Scientist: The target is a galectin, one of a family of sugar-binding proteins, from the mammalian group Boreoeutheria; the sequence may be one domain of it. Target sequence: MRKLVFALNLTCYPFSYGFVINLGQGTDKLNLHFNPRFSESTIACNSLDGSNWGQEQRADHLCFSPGSEVKFTVTFESDKFKVKLPDGHELTFPNRLGHSHLSYLSVRGGFNTTSFKLKE
The binder is a nanobody of 122 residues, numbered straight along the chain. Starting binder sequence: QVQLQESGGGLVQAGGSLRLSCAASGNLSRSSIMGWYRQAPGKEREFVASIIYNGRAYYADSVKGRFTISRDNAKNTVYLQMNSLKPEDTAVYYCAVLERIRPHDADEKYYWGQGTQVTVSS

The two are predicted to dock like this:
């Protein structure tokens, strides 16, 4: 079974729009764009293929606030991503692009990273 | 380009109230966040309160229950109602606006006012 698991701890700035976690093959090839948005009280997920964004998938389960320390666990299972939120709720997002090799990770936005742990 | 103009600061006795206002130039987007920071002499600038376009507000623990933030989107104006003021609230209060024009862009644009002095005497 191919599975990529990592955990990320962030300390979010009290005054920020949110943050972005990108996974894919490069800046123009993102299997997952994971974007909690404090400014919109939502979590937006999408994919990027060249210059083409896919259909945005939104979740209303924003269980953390600006200024908080938050922990995420991201699991990649070839056909989908699973993101475990700080309260234990799990979001899923399909691997629309179909690539099974993730060679690019970026984390951007209003936060300080406190730890990163790669498993498997 | 956003310019911010604060008003409403001044001198007040402990236990009193003040209402700060901050008007932003131009129209703010629906993703904009407005808020207030403060800075006392010799201290770092600290977060006071913020409010998103739909009215959801966030407060620092030190002011929760005493201060209320609100915004008027038609006027591009944010307000801070400060009640039960303490000498420890003495600071320069800065209005702040955060704009995010595109949802996929990771960069934020911060705009700051010049500040308004609030002095709380015992």
């Amino acid at each position: 079974m191919r599975k990529l698991v990592f955990a990320l701890n962030l300390t979010c700035y009290p005054f920020s729009y949110g943050f972005v976690i990108n996974l894919g093959q490069g800046t123009d090839k993102l299997n997952l764009h994971f974007n909690p948005r404090f400014s919109e009280s939502t979590i937006a997920c999408n994919s990027l293929d060249g210059s083409n964004w896919g259909q945005e998938q939104r979740a209303d389960h924003l269980c953390f606030s600006p200024g908080s320390e938050v922990k995420f666990t991201v699991t990649f299972e070839s056909d989908k991503f699973k993101v475990k939120l700080p309260d234990g709720h799990e979001l899923t997002f399909p691997n629309r692009l179909g690539h099974s090799h993730l060679s690019y990770l970026s984390v951007r936005g209003g936060f300080n990273t406190t730890s990163f742990k790669l498993k498997e | 380009q956003v310019q911010l103009q604060e008003s409403g600061g001044g001198l007040v006795q402990a236990g009193g109230s003040l209402r700060l206002s901050c008007a932003a130039s131009g129209n703010l987007s629906r993703s904009s966040i407005m808020g207030w920071y403060r800075q006392a002499p010799g201290k770092e600038r600290e977060f006071v309160a913020s409010i998103i376009y739909n009215g959801r507000a966030y407060y620092a623990d030190s002011v929760k229950g005493r201060f209320t933030i609100s915004r008027d989107n038609a006027k591009n104006t944010v307000y801070l109602q400060m009640n039960s003021l303490k000498p420890e609230d003495t600071a320069v209060y800065y209005c702040a606006v955060l704009e995010r024009i595109r949802p996929h862009d990771a960069d934020e644009k911060y705009y700051w006012g010049q500040g308004t002095q609030v002095t709380v005497s015992s």
What does the site look like?

Colleague: The target offers two kinds of surface. One is a loop with Pro14, Phe15, Ser16 and Tyr17, with Pro66 nearby. The other is more polar and charged, with His33, Asn35, Arg37, Asn46, Trp53, Glu56 and Arg108. The binder's CDR3 spans both, while CDR1, CDR2 and two framework residues sit around Phe15, Ser39 and Pro66. Nothing here comes from a lab: the structures are modelled, and each effect is called from how a structure prediction model scores the interface.

Scientist: Start with K109R. Lys109 is in the binder's CDR3 and has no steady contact with the target. Where does the mutant land relative to the parent?

Colleague: About on par, by prediction, so the parent stays as it is. Arg109 finds no steady contact either. One positive side chain replaces another away from the target, so little should change.

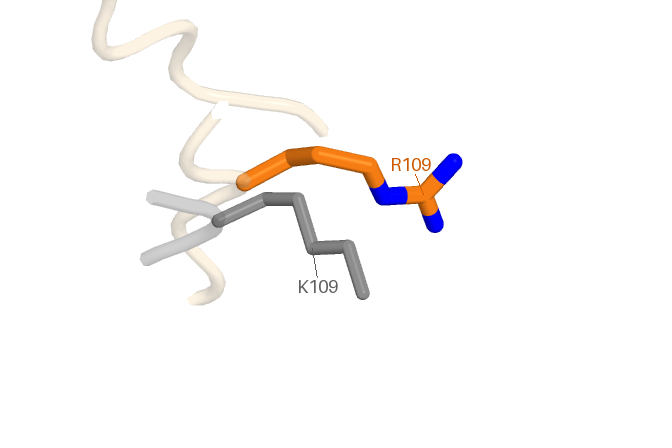
Close-up of K109R, with the old side chain in gray and the new one in orange; no target residue is close enough to be drawn. Only one of the repeated predictions is pictured each time, with dashes for its possible hydrogen bonds; the discussion ignores those that don't recur across predictions.

Scientist: Next, A96V/Y110K, both in CDR3. Ala96 touches the target's Phe15. Tyr110 also lies against Phe15, and its side chain hydrogen-bonds to that residue's backbone. Does the binder become less sticky?

Colleague: No, it is predicted to become stickier, and this mutant is the new parent. Val96 and Lys110 both still contact Phe15. Valine has more nonpolar surface than alanine to set against an aromatic ring, which may help, but the pair can't be split into separate credits.

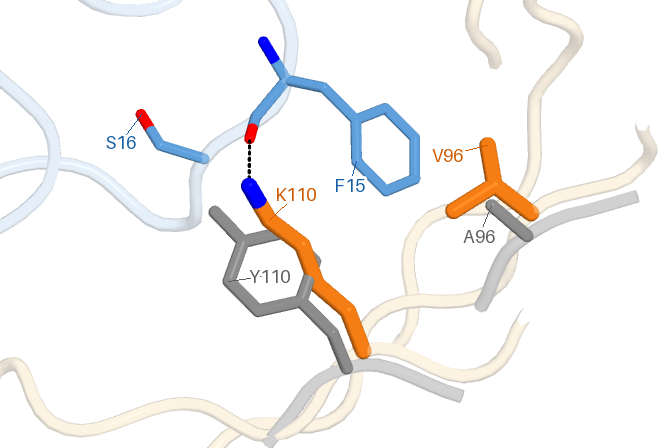
Close-up of A96V/Y110K, with the target's Phe15 and Ser16.

Scientist: Now R100V, again in CDR3. Arg100 rests on the target's Tyr17 and hydrogen-bonds to Tyr17 and Asn35, but it sits close to Arg37, which has the same charge. How would the mutation change engagement?

Colleague: It strengthens it, by a large predicted margin, and the mutant becomes the parent. Val100 keeps only the contact with Tyr17, while the binder's His104 now also reaches His33. The likely reason is that removing the repulsion between two positive charges outweighs the lost hydrogen bonds.

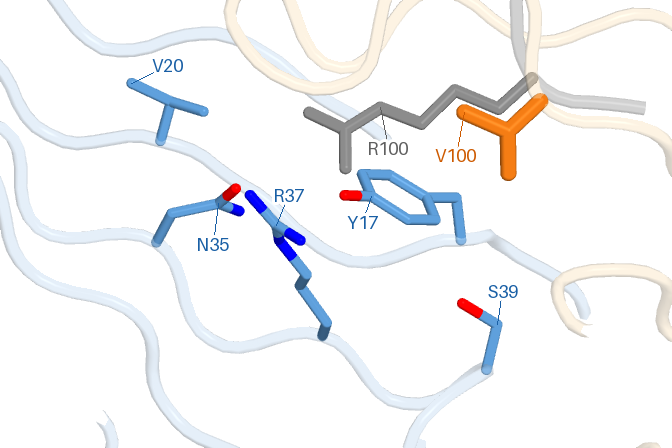
Close-up of R100V, with the target's Tyr17, Val20, Asn35, Arg37 and Ser39.

Scientist: I33Q/S50I moves to CDR1 and CDR2. Ile33 touches Phe15 and Ser39 on the target, and Ser50 touches Phe15. Keep or toss?

Colleague: Toss; binding is predicted to worsen, and the parent is unchanged. Gln33 keeps both contacts and adds hydrogen bonds to Ser39 and to the backbone of Ser16. Ile50 gains Pro66, and the binder's Ser31 picks up bonds to Ser39 and Glu40. Only Phe47's contact with Phe15 goes. The contacts don't explain the drop, though a polar glutamine may suit a spot beside Phe15 less than isoleucine does.

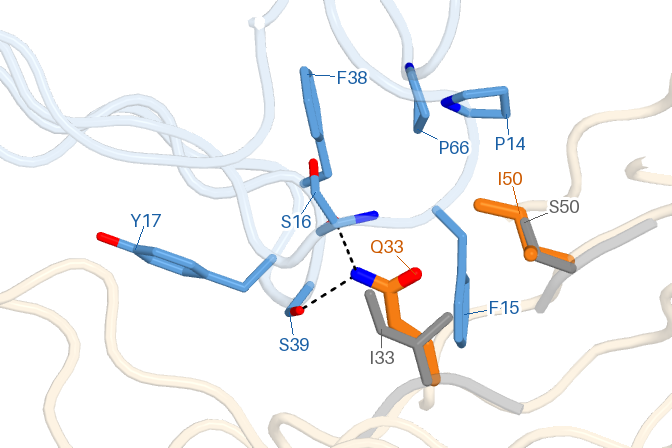
Close-up of I33Q/S50I, with the target's Pro14, Phe15, Ser16, Tyr17, Phe38, Ser39 and Pro66.

Scientist: H104Y, then. His104 in CDR3 lies against the target's His33 and Trp53 and hydrogen-bonds to Trp53. Any benefit?

Colleague: No predicted benefit and no harm, so the parent still carries His104. Tyr104 holds on to His33 and Trp53, reaches Glu56, and hydrogen-bonds to Asn46 and Glu56. The binder's Pro103 gains Arg37, while Glu108 loses its packing against Tyr17. Gains and losses may roughly cancel.

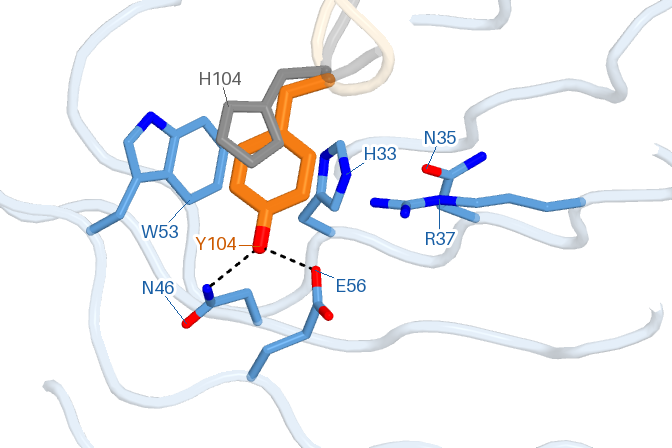
Close-up of H104Y, with the target's His33, Asn35, Arg37, Asn46, Trp53 and Glu56.

Scientist: R56E/V100W pairs a CDR2 mutation with one in CDR3. Arg56 only skims the target's Ser41 and Leu62; Val100 sits on Tyr17. Briefly, what happens to binding?

Colleague: It is badly impaired, according to the prediction, and the parent stands. Glu56 hydrogen-bonds to Ser41, and Trp100 covers both Tyr17 and Arg37. But His104 lets go of His33, and Glu108 and Lys110 lose their hydrogen bonds to the backbones of Tyr17 and Phe15. Tryptophan may simply be too bulky at 100, though R56E could share the blame.

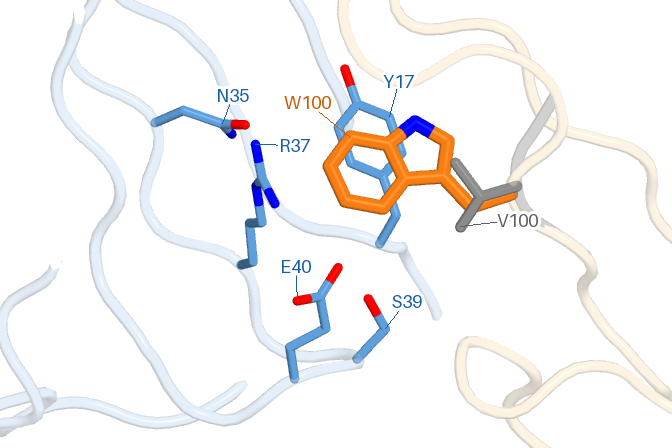
Close-up of V100W, with the target's Tyr17, Asn35, Arg37, Ser39 and Glu40.

Scientist: V96A/V100R puts the starting residues back at two CDR3 positions. Val96 touches Phe15 and Val100 touches Tyr17. Where does this one land?

Colleague: Far below the parent, by prediction, so both valines stay. Ala96 still meets Phe15. Arg100 recovers its hydrogen bonds to Tyr17 and Asn35 and adds a salt bridge with Glu40, and the binder's Asp107 forms one with Arg108. Against that, Arg100 is again next to Arg37, His104 loses His33, and Lys110 loses its hydrogen bond to Phe15's backbone. Like-charge repulsion again fits, with V96A possibly contributing.

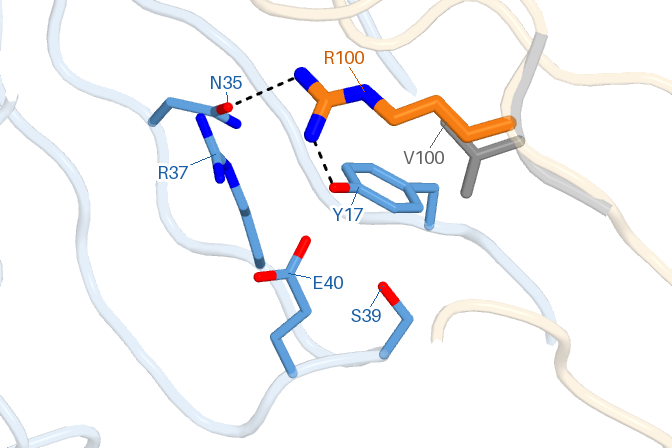
Close-up of V100R, with the target's Tyr17, Asn35, Arg37, Ser39 and Glu40.

Scientist: G35D/S50N: Gly35 in CDR1 comes just within reach of the target's Phe15, and Ser50 in CDR2 sits against it. Is the binder less sticky?

Colleague: Yes, much less sticky in the prediction, and the parent is kept. Asp35 and Asn50 both make only slight contact with Phe15. Around them, Tyr37 loses Phe15, Phe47 loses Pro14 and Tyr58 loses Ser65, though Ser31 gains bonds to Ser39 and Glu40. A negative charge near a nonpolar ring is a plausible culprit, but the two mutations aren't separated.

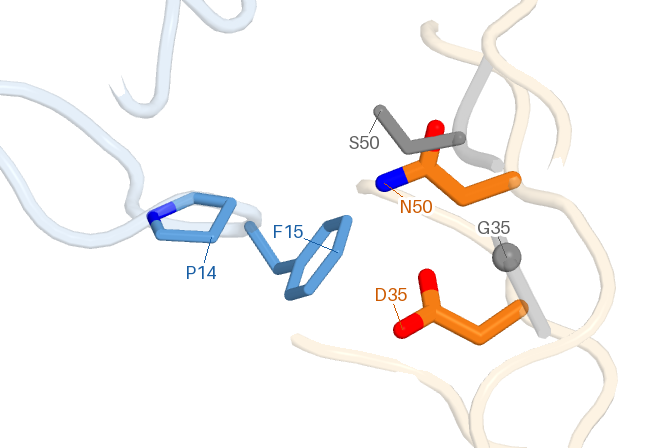
Close-up of G35D/S50N, with the target's Pro14 and Phe15.

Scientist: Y58I stands alone. Tyr58 in CDR2 covers the target's Ser65 and Pro66. How does engagement change?

Colleague: It weakens, the model predicts, so Tyr58 remains in the parent. Ile58 still touches Pro66 but no longer Ser65. Isoleucine is smaller and has no aromatic ring, so it probably covers less of this edge.

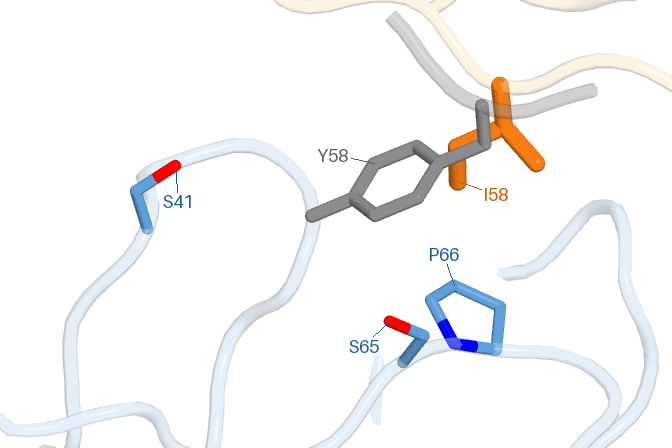
Close-up of Y58I, with the target's Ser41, Ser65 and Pro66.

Scientist: L98P, in CDR3. Leu98 packs against three target residues in a row: Phe15, Ser16 and Tyr17. Keep or toss?

Colleague: Toss; the predicted loss is large, and the parent keeps Leu98. Pro98 holds only Phe15, and Lys110 loses its hydrogen bond to that residue's backbone. Proline is smaller than leucine and likely fills the space along the loop less well.

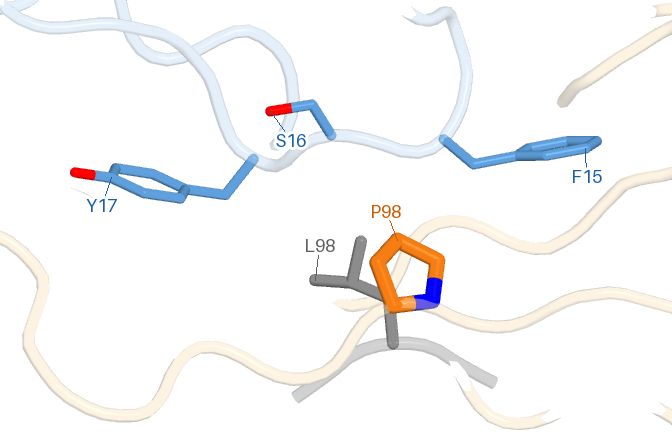
Close-up of L98P, with the target's Phe15, Ser16 and Tyr17.

Scientist: V96A/A106P, both in CDR3. Val96 touches Phe15; Ala106 touches Tyr17 and Arg108. Any benefit?

Colleague: None; it is a predicted liability, and the parent doesn't change. Ala96 keeps Phe15, and Pro106 even adds Val20 and Gly109. Meanwhile His104 loses His33 and Glu108 loses its packing on Tyr17. The larger residue at 106 may disturb its neighbors, but V96A came along with it.

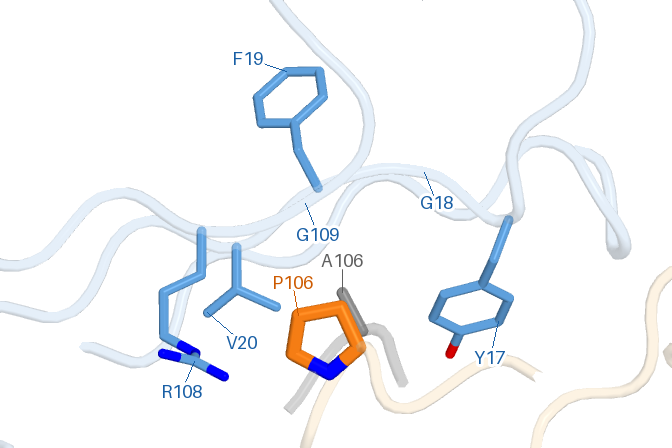
Close-up of A106P, with the target's Tyr17, Gly18, Phe19, Val20, Arg108 and Gly109.

Scientist: H104Y/D105Y brings Tyr104 back with a partner. His104 contacts His33 and Trp53, with a hydrogen bond to Trp53, and Asp105 forms a salt bridge with the target's Arg108. Briefly, the effect?

Colleague: A predicted improvement, and this mutant is the new parent. Tyr104 now spans His33, Asn46, Trp53 and Glu56, with hydrogen bonds to Asn46 and Glu56. Pro103 gains Arg37, and Glu108 loses its packing on Tyr17. Tyr105 only grazes Trp53 and Arg108. Since H104Y alone was neutral, the gain depends on having D105Y too, yet the contacts don't show why giving up a salt bridge pays.

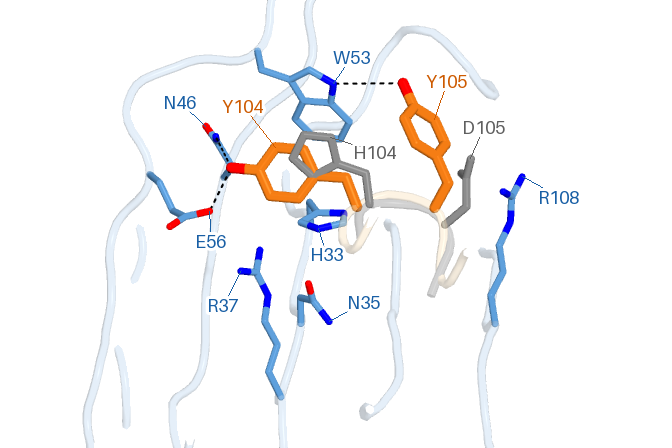
Close-up of H104Y/D105Y, with the target's His33, Asn35, Arg37, Asn46, Trp53, Glu56 and Arg108.

Scientist: R30K/A106V: Arg30 in CDR1 hardly meets the target's Ser39, and Ala106 sits on Tyr17 and Arg108. Where does it land?

Colleague: Below the parent, by prediction, so neither mutation is carried forward. Lys30 is as marginal as Arg30 was. Val106 adds Val20 and Gly109, just as Pro106 did. Both larger residues at 106 come with a worse result, which suggests a small one fits better, although each had a companion mutation.

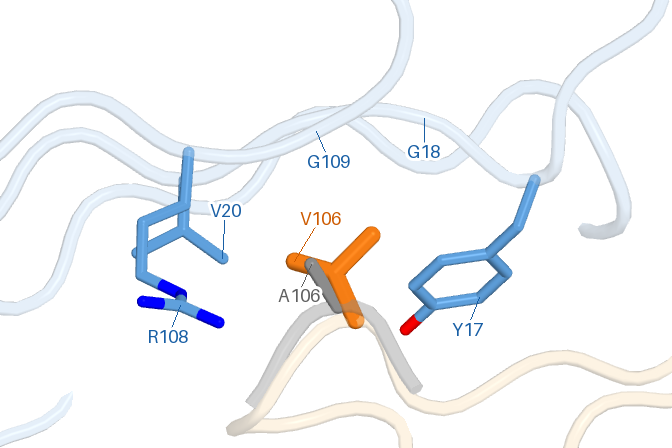
Close-up of A106V, with the target's Tyr17, Gly18, Val20, Arg108 and Gly109.

Scientist: I33V/R56G returns to CDR1 and CDR2. Ile33 packs against Phe15 and Ser39, while Arg56 just brushes Ser41. Less sticky?

Colleague: Yes, less sticky in the prediction, and the parent stays. Val33 touches the same two residues, and Gly56 touches nothing steadily. Valine is slightly smaller than isoleucine, so it may fill the spot less well, but losing Arg56 could matter too.

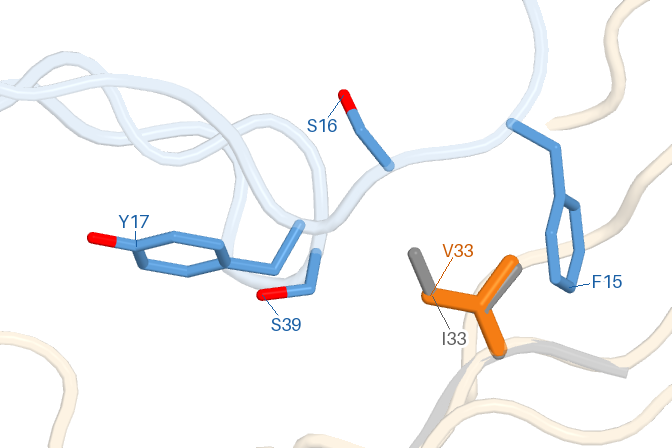
Close-up of I33V, with the target's Phe15, Ser16, Tyr17 and Ser39.

Scientist: And S31H? Ser31 in CDR1 is only marginally in touch with the target's Ser39 and Glu40. How does engagement change?

Colleague: It is predicted to weaken, so Ser31 stays. His31 packs against Glu40 and hydrogen-bonds to it, yet Pro103 loses its contact with Arg37. That loss may be part of the cost; the contacts don't settle it.

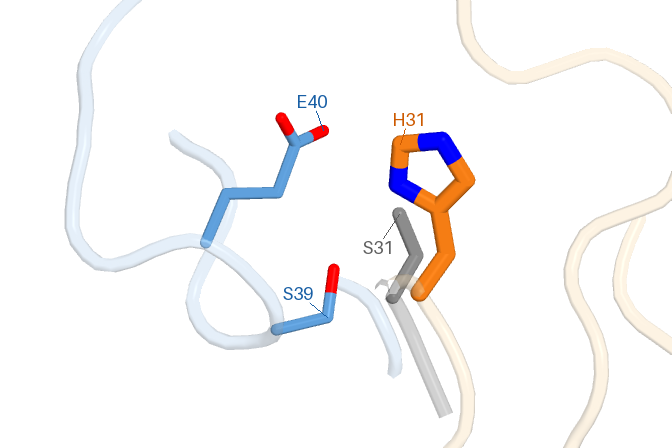
Close-up of S31H, with the target's Ser39 and Glu40.

Scientist: So which design is best overall?

Colleague: The H104Y/D105Y mutant, which also carries A96V, R100V and Y110K. It is predicted to be far better than the start, with a confidently modelled interface. Final binder sequence: QVQLQESGGGLVQAGGSLRLSCAASGNLSRSSIMGWYRQAPGKEREFVASIIYNGRAYYADSVKGRFTISRDNAKNTVYLQMNSLKPEDTAVYYCVVLEVIRPYYADEKKYWGQGTQVTVSS

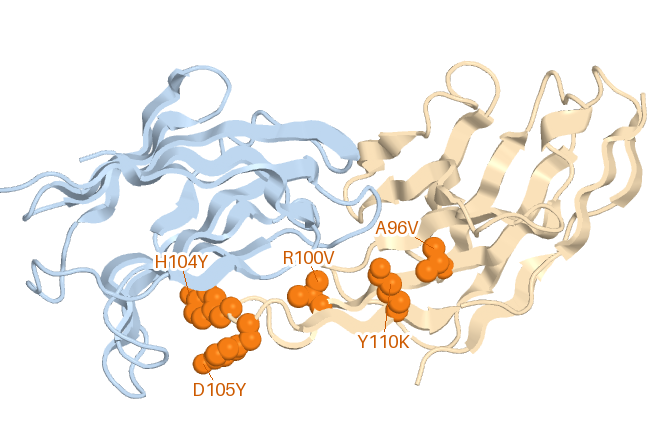
The whole final complex, with the target in pale blue, the binder in pale orange and the side chains that differ from the start as orange spheres.

Scientist: What does this target want from a binder?

Colleague: The predictions favor nonpolar side chains around the Phe15 loop. Leu98 is the clearest case, since proline there costs a lot by itself. Ile33 looks best as it is: the polar and the smaller replacement both came out worse, though each in a pair. Val96 seems preferable to alanine, again only from pairs. Tyr58 should stay aromatic to cover Ser65 and Pro66.

Beside Tyr17 and Arg37, position 100 favors a modest, uncharged side chain such as valine. Arginine there is the thing to avoid, and tryptophan looks too large. Position 106 appears to want something small. At the polar end, Tyr104 suits His33, Asn46, Trp53 and Glu56, but its benefit shows only alongside Tyr105.

The broader caution is that extra contacts are not enough. Several mutants gain hydrogen bonds or salt bridges and are still predicted to bind worse, so check what the neighbors lose and which charges end up side by side. Whether any of these designs really binds remains unknown.